Student: The target is a beta-lactamase hydrolase domain-containing protein from Rhodobacterales: MDIKTITDTYAVSAQIEPNDVQALVDAGFTTVICNRPDSEVPPALQAAEIKAAVEAAGLKFVINPVVHGQLTQDILDIQAREIETATGKCFAYCASGNRS

The starting design is an 85-residue minibinder: SESEAERAIDRIVRILGLGPSNRDALLGLILAQFAAMDEEDEEESIELNGYRITWRKENGELVFELRRLDADDDDDVIRLYARLN

Folding the sequences together gives this model.
Amino acid sequence: MDIKTITDTYAVSAQIEPNDVQALVDAGFTTVICNRPDSEVPPALQAAEIKAAVEAAGLKFVINPVVHGQLTQDILDIQAREIETATGKCFAYCASGNRS
Amino acid sequence: SESEAERAIDRIVRILGLGPSNRDALLGLILAQFAAMDEEDEEESIELNGYRITWRKENGELVFELRRLDADDDDDVIRLYARLN
């Protein structure tokens, strides 16, 4: 899992798997945002599967998908609100950067 | 470098008057999208505070354009560049 730190309290990554969640707990994250639409992922990695693992670990899970060409003020508002209101650190994941 | 993208975003934040959480959200979304972007015909945009912010990948660089929504298209575009690698 390759995390990009944005601030002391907010970080982002490409797609995660259910067993990545413990590392997020250990690092002090309390909120996980899914920015990836289910149409982009195999069933095992869809939001419901990640949500189950995140919430089982006691973390908040937020679905805020970003589809190409459809980034809106509402999406940004949700992202910003979750960053502001996380009790610990906030983590967001999106598409894999595997383009080559 | 990521510091170049951060500086570019900070200029956009100042121009638009965005708060720190919106700055963080925007930077995080753009950096995550950049890794997945194809250089051909891939462009993303958002409208904030009377501006359209557009970004794309061009020769391995992140390119931003700011355009006021109430301006003519001619000369009212601010371009910022950041090399992310």

Where do they meet?

Tutor: The binder's second helix lies across target I6, Q79, A80 and C94, while its first strand runs along the target's H68 loop to Q73 and L76. Binder E2 and D38 form salt bridges with target K4 and R99. All structures here are computer models, and every binding effect is predicted from them rather than measured.

Student: What does A25→G/E47→D do?

Tutor: It is predicted to be neutral. Binder A25 rests against target Q79 and A80, whereas glycine, lacking the methyl group, only grazes that area. Position 47 is peripheral with either acid. Binder S21 loses contacts and L18 and N22 gain some, perhaps in compensation. The starting design remains the current lead.

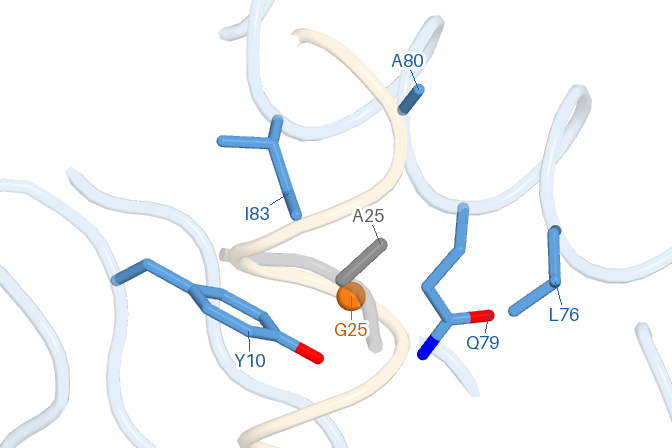
A25→G near target Y10, Q79 and A80, with the old side chain gray, the new one orange and target residues blue. Dashes in these pictures mark polar contacts in a single prediction; the discussion ignores those that don't recur across predictions.

Student: And L29→M/I46→V?

Tutor: The predicted effect is negative. Methionine reaches beyond target Q79 to L71, I75 and L76, but the shorter valine gives up most of isoleucine's contact with target L71, T72 and L76. Either substitution could be responsible, and neither is kept.

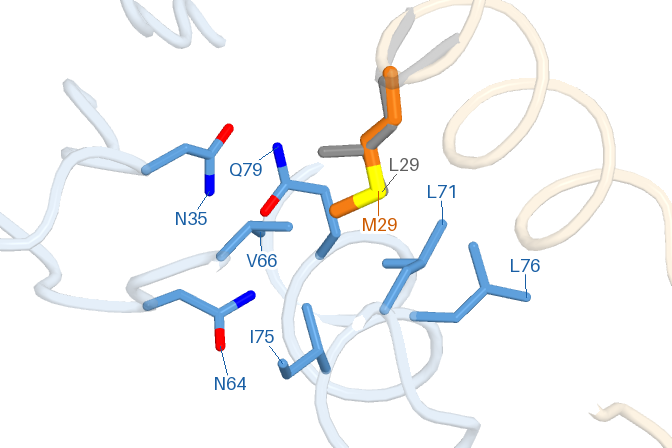
L29→M beside target L71, I75, L76 and Q79.

Student: What about L26→P/L27→F/D38→N/E42→D?

Tutor: It is predicted to be severely damaging, and no reliable complex emerges. In the current lead, L26 and L27 lie by target L76 and I6, D38 pairs with target R99, and E42 brushes target H68. Proline may disrupt the second helix, since it cannot donate a backbone hydrogen bond, but it is not tested alone.

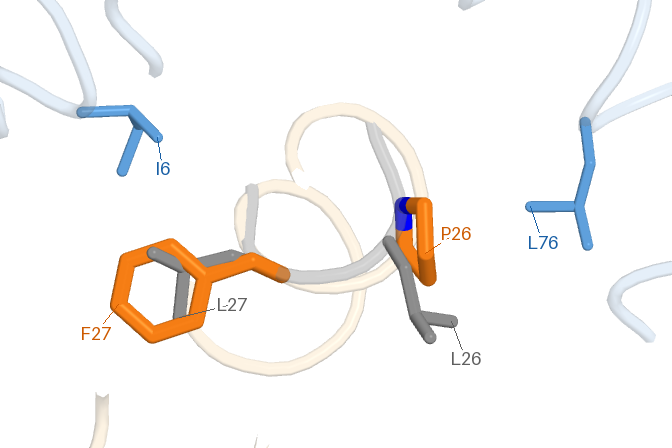
L26→P and L27→F near target I6 and L76.

Student: How does R23→K/G28→N fare?

Tutor: It brings a large predicted loss, again without a trustworthy binding arrangement. Both original residues lightly touch target I6, and G28 also faces target Y10 and V12. Lysine preserves the charge, so my suspicion is that polar asparagine fits poorly against this hydrophobic patch.

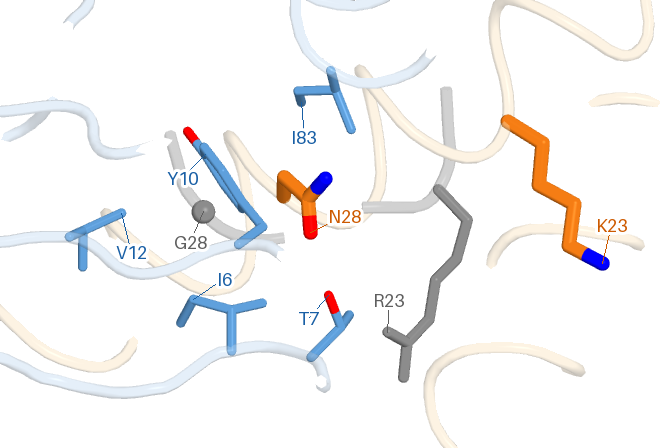
R23→K and G28→N near target I6, Y10 and V12.

Student: What happens with N22→M?

Tutor: It is predicted to be beneficial and becomes the current lead. Asparagine only skims target L76, D77 and A80, while methionine settles against L76 and D77. A longer, nonpolar side chain probably covers the leucine better, enough to outweigh lost contacts, including binder S21's hydrogen bond to target E84.

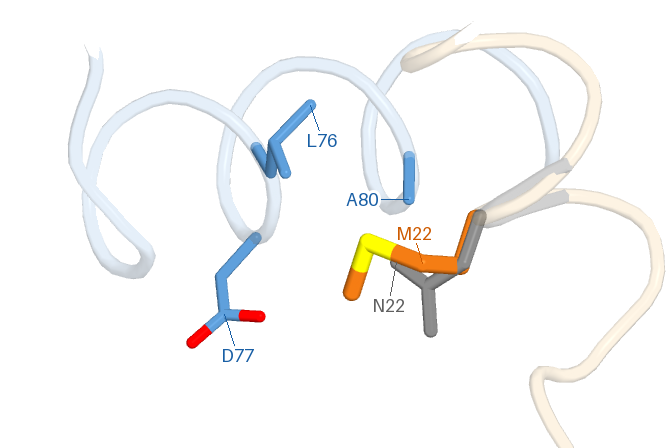
N22→M beside target L76, D77 and A80.

Student: And L48→H?

Tutor: That is expected to hurt, so leucine stays. Histidine adds a hydrogen bond to target Q73 but loses leucine's contact with target L76, and binder M22 and L29 each lose some contact too. Nonpolar coverage seems worth more here than the polar bond.

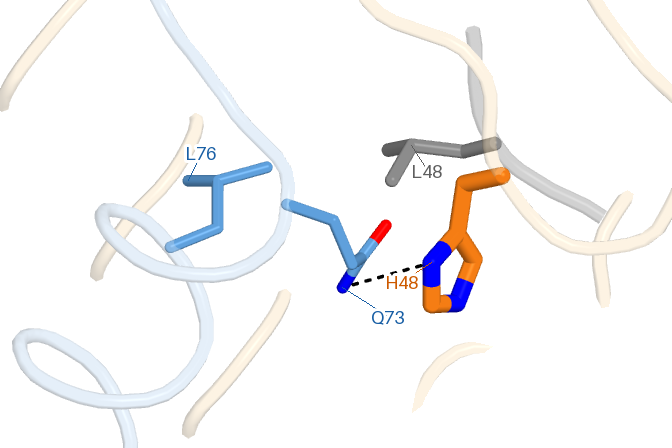
L48→H beside target Q73 and L76.

Student: What does D38→Y do?

Tutor: It is predicted to be tolerated, without displacing the current lead. In that lead, D38 no longer holds its salt bridge. Tyrosine leans against target R99, but this loop contact appears to add little.

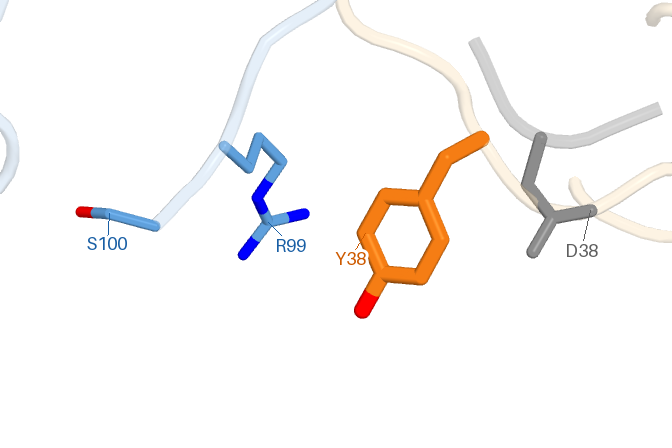
D38→Y near target R99 and S100.

Student: What about E2→R/D24→N/L29→I/E47→L?

Tutor: The predicted effect is neutral, and none is retained. Arginine trades the salt bridge with target K4 for hydrogen bonds to the backbone of target T5 and I6. Asparagine sits more firmly against I6, isoleucine keeps target Q79 while exchanging N35 for L71, and position 47 stays marginal. These shifts may cancel or simply be small.

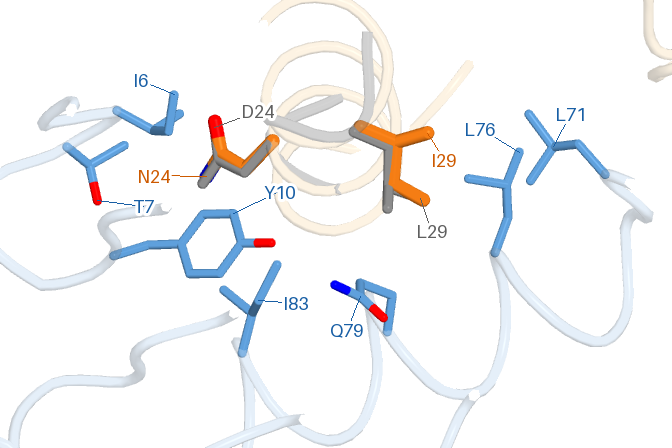
D24→N and L29→I near target I6, Y10, L71 and Q79.

Student: And A32→D/A36→Q?

Tutor: This mutant gives a predicted gain and takes over as the current lead. Aspartate keeps alanine's contact with target C94 and adds hydrogen bonds to target S96, including its backbone. Glutamine reaches target H68 and A95, with a backbone hydrogen bond to H68, where alanine only grazed S96 and G97. Polar groups plausibly suit these loops, though the credit cannot be divided.

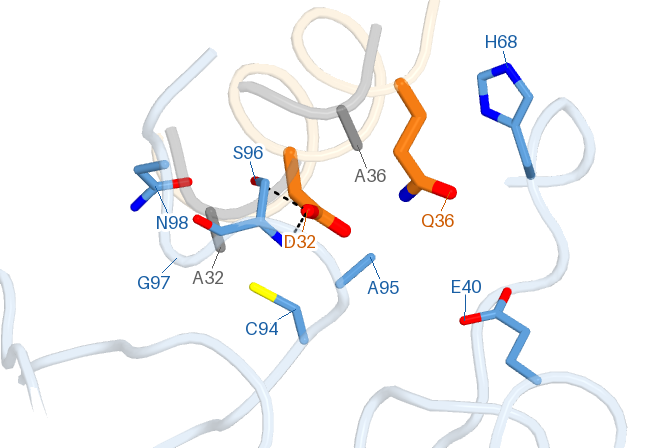
A32→D and A36→Q among target H68, C94, A95 and S96.

Student: How about G28→A/Q33→E/D38→E/I46→V?

Tutor: The combination is predicted to be advantageous, and all of it enters the current lead. Alanine nestles against target I6 and Y10, which glycine does not, and generally stabilizes helices. E33 preserves glutamine's hydrogen bonds to target H68 and the G69 backbone while lying closer against H68. E38 has no lasting partner, and V46 keeps target T72 and L76 but loses L71. Valine also appeared in an earlier deleterious mutant, so its own effect is unclear.

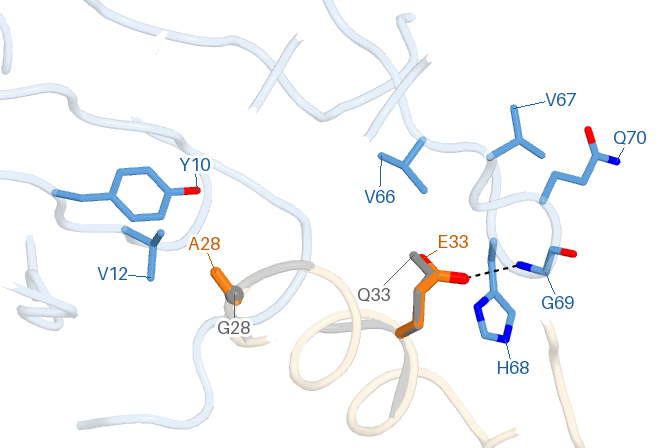
G28→A and Q33→E near target Y10, V12, H68 and G69.

Student: What does E2→A/D32→I/E44→Q/E47→S do?

Tutor: It is predicted to be deleterious and is dropped. Alanine removes the salt bridge to target K4. Isoleucine still touches target C94 but cannot hydrogen-bond to the S96 backbone, and Q44 loses glutamate's bonds to the backbone of target Q70 and L71. Position 47 remains peripheral. Those polar losses probably matter, despite new bonding between binder Q36 and target H68.

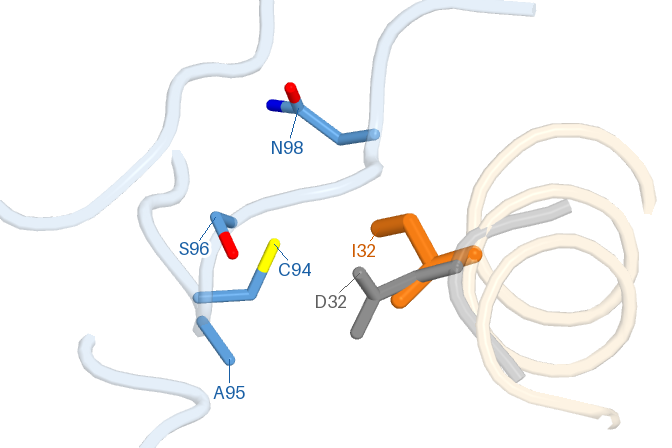
D32→I beside target C94, A95 and S96.

Student: And S21→A?

Tutor: It is expected to be neutral, so serine stays. Both residues rest against target A80, I83 and E84, suggesting that the hydroxyl is dispensable.

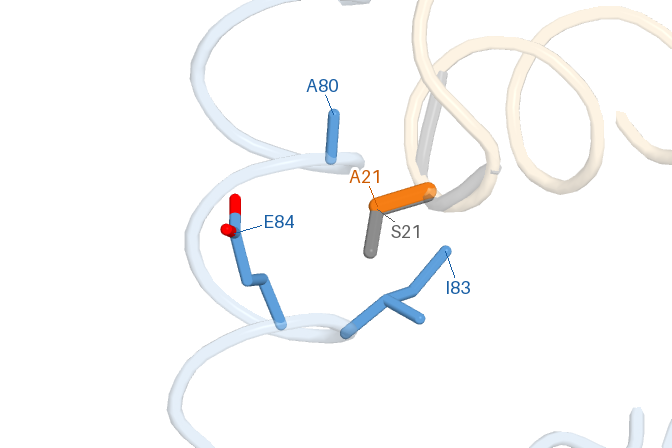
S21→A beside target A80, I83 and E84.

Student: What about A35→G/M37→L/E42→K/V46→I?

Tutor: The predicted effect is strongly negative, and the mutant is discarded. Lysine loses E42's hydrogen bond to target H68, and binder E44 lets go of the target Q70 and L71 backbone. Glycine loses a faint contact with target S96 and may loosen the helix. L37 gains contact with H68, while I46 touches the same residues as valine. Charge reversal beside the H68 loop is a plausible, unproven cause.

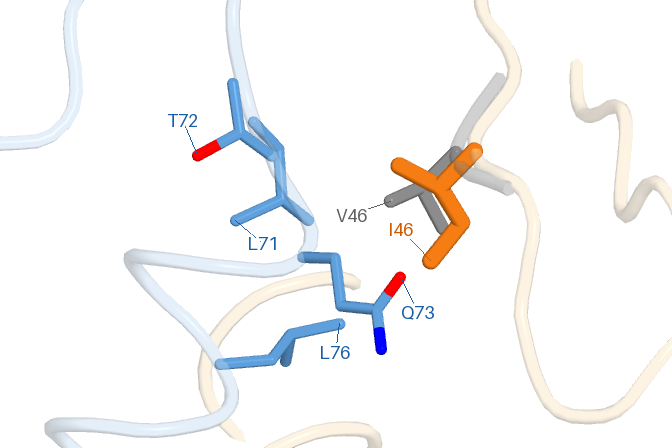
V46→I beside target L71, T72 and L76.

Student: How does L16→A fare?

Tutor: It is predicted to be tolerated but is not adopted. Neither residue at this first-helix position engages the target, although binder E33 picks up a contact with target L71.

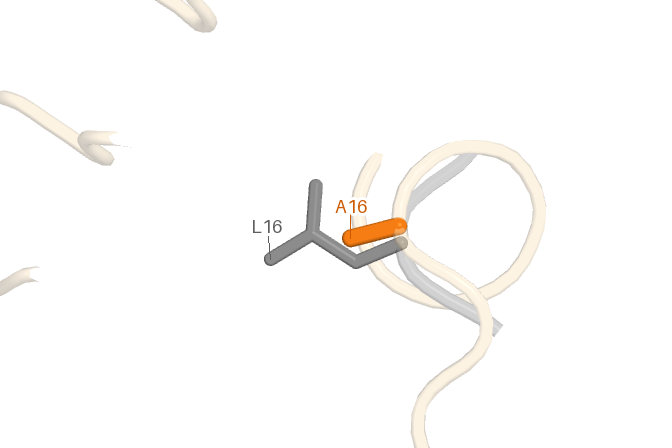
L16→A, with no target residue close enough to draw.

Student: And I53→V?

Tutor: The prediction is neutral, leaving the current lead unchanged. Both side chains on the second strand stay clear of the target. Binder L48 gains contact with target L76, to no evident benefit.

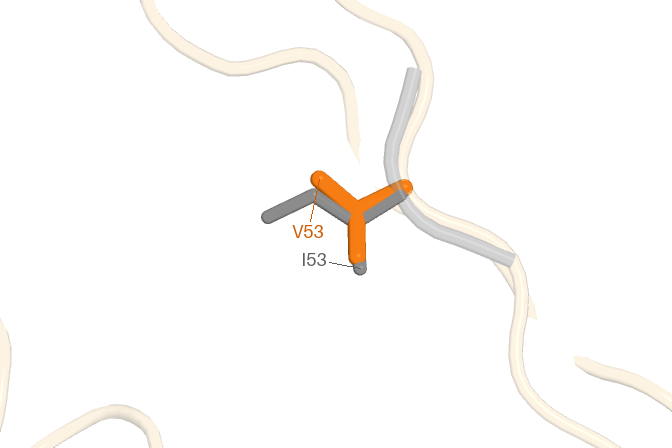
I53→V, with no target residue close enough to draw.

Student: What does R14→A/A71→S do?

Tutor: It is expected to neither help nor hurt, and is not kept. These binder positions, in the first helix and a loop, make no persistent target contact before or after.

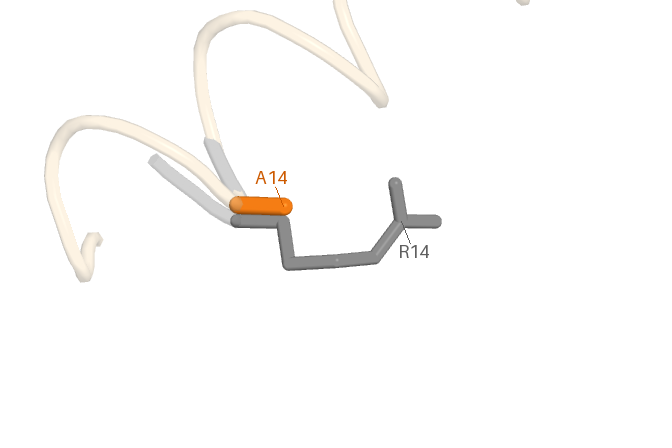
R14→A and A71→S, with no target residue close enough to draw.

Student: Which design is best overall?

Tutor: The one carrying N22→M/G28→A/A32→D/Q33→E/A36→Q/D38→E/I46→V. It shows a large predicted gain over the start, with a confidently modelled interface.

Its sequence is: SESEAERAIDRIVRILGLGPSMRDALLALILDEFAQMEEEDEEESVELNGYRITWRKENGELVFELRRLDADDDDDVIRLYARLN

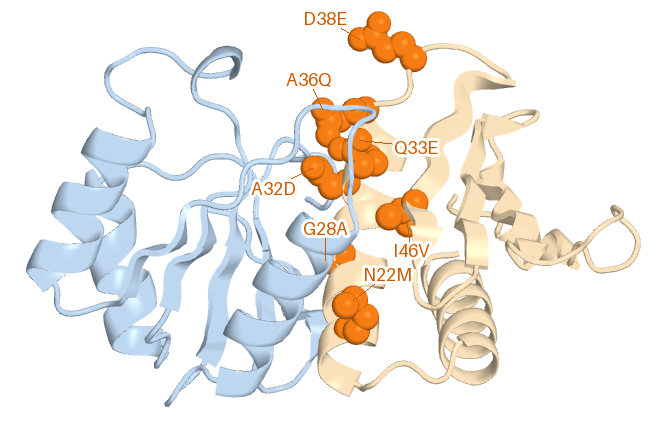
The final complex, with the target pale blue, the binder pale orange and side chains that differ from the start as orange spheres.

Student: So what does this target want from a binder?

Tutor: The predictions favor nonpolar coverage of target L71 to A80, supplied by binder M22, A25, L26, L29, V46, L48 and W55. Methionine at 22 is the only improvement isolated on its own. Small residues fit at 21, against target I83, and at 28, against target I6 and Y10.

At the target's loops, the predictions favor hydrogen-bonding partners: binder D32 for S96, and E33, E42 and E44 for the stretch from H68 to L71, with Q36 alongside. Binder positions 14, 16, 38, 53 and 71 tolerate the substitutions tried.

The models argue against histidine at 48. Less certainly, since each comes with other substitutions, they disfavor proline in the second helix, asparagine at 28, lysine at 42, and removing the acids at 32 and 44.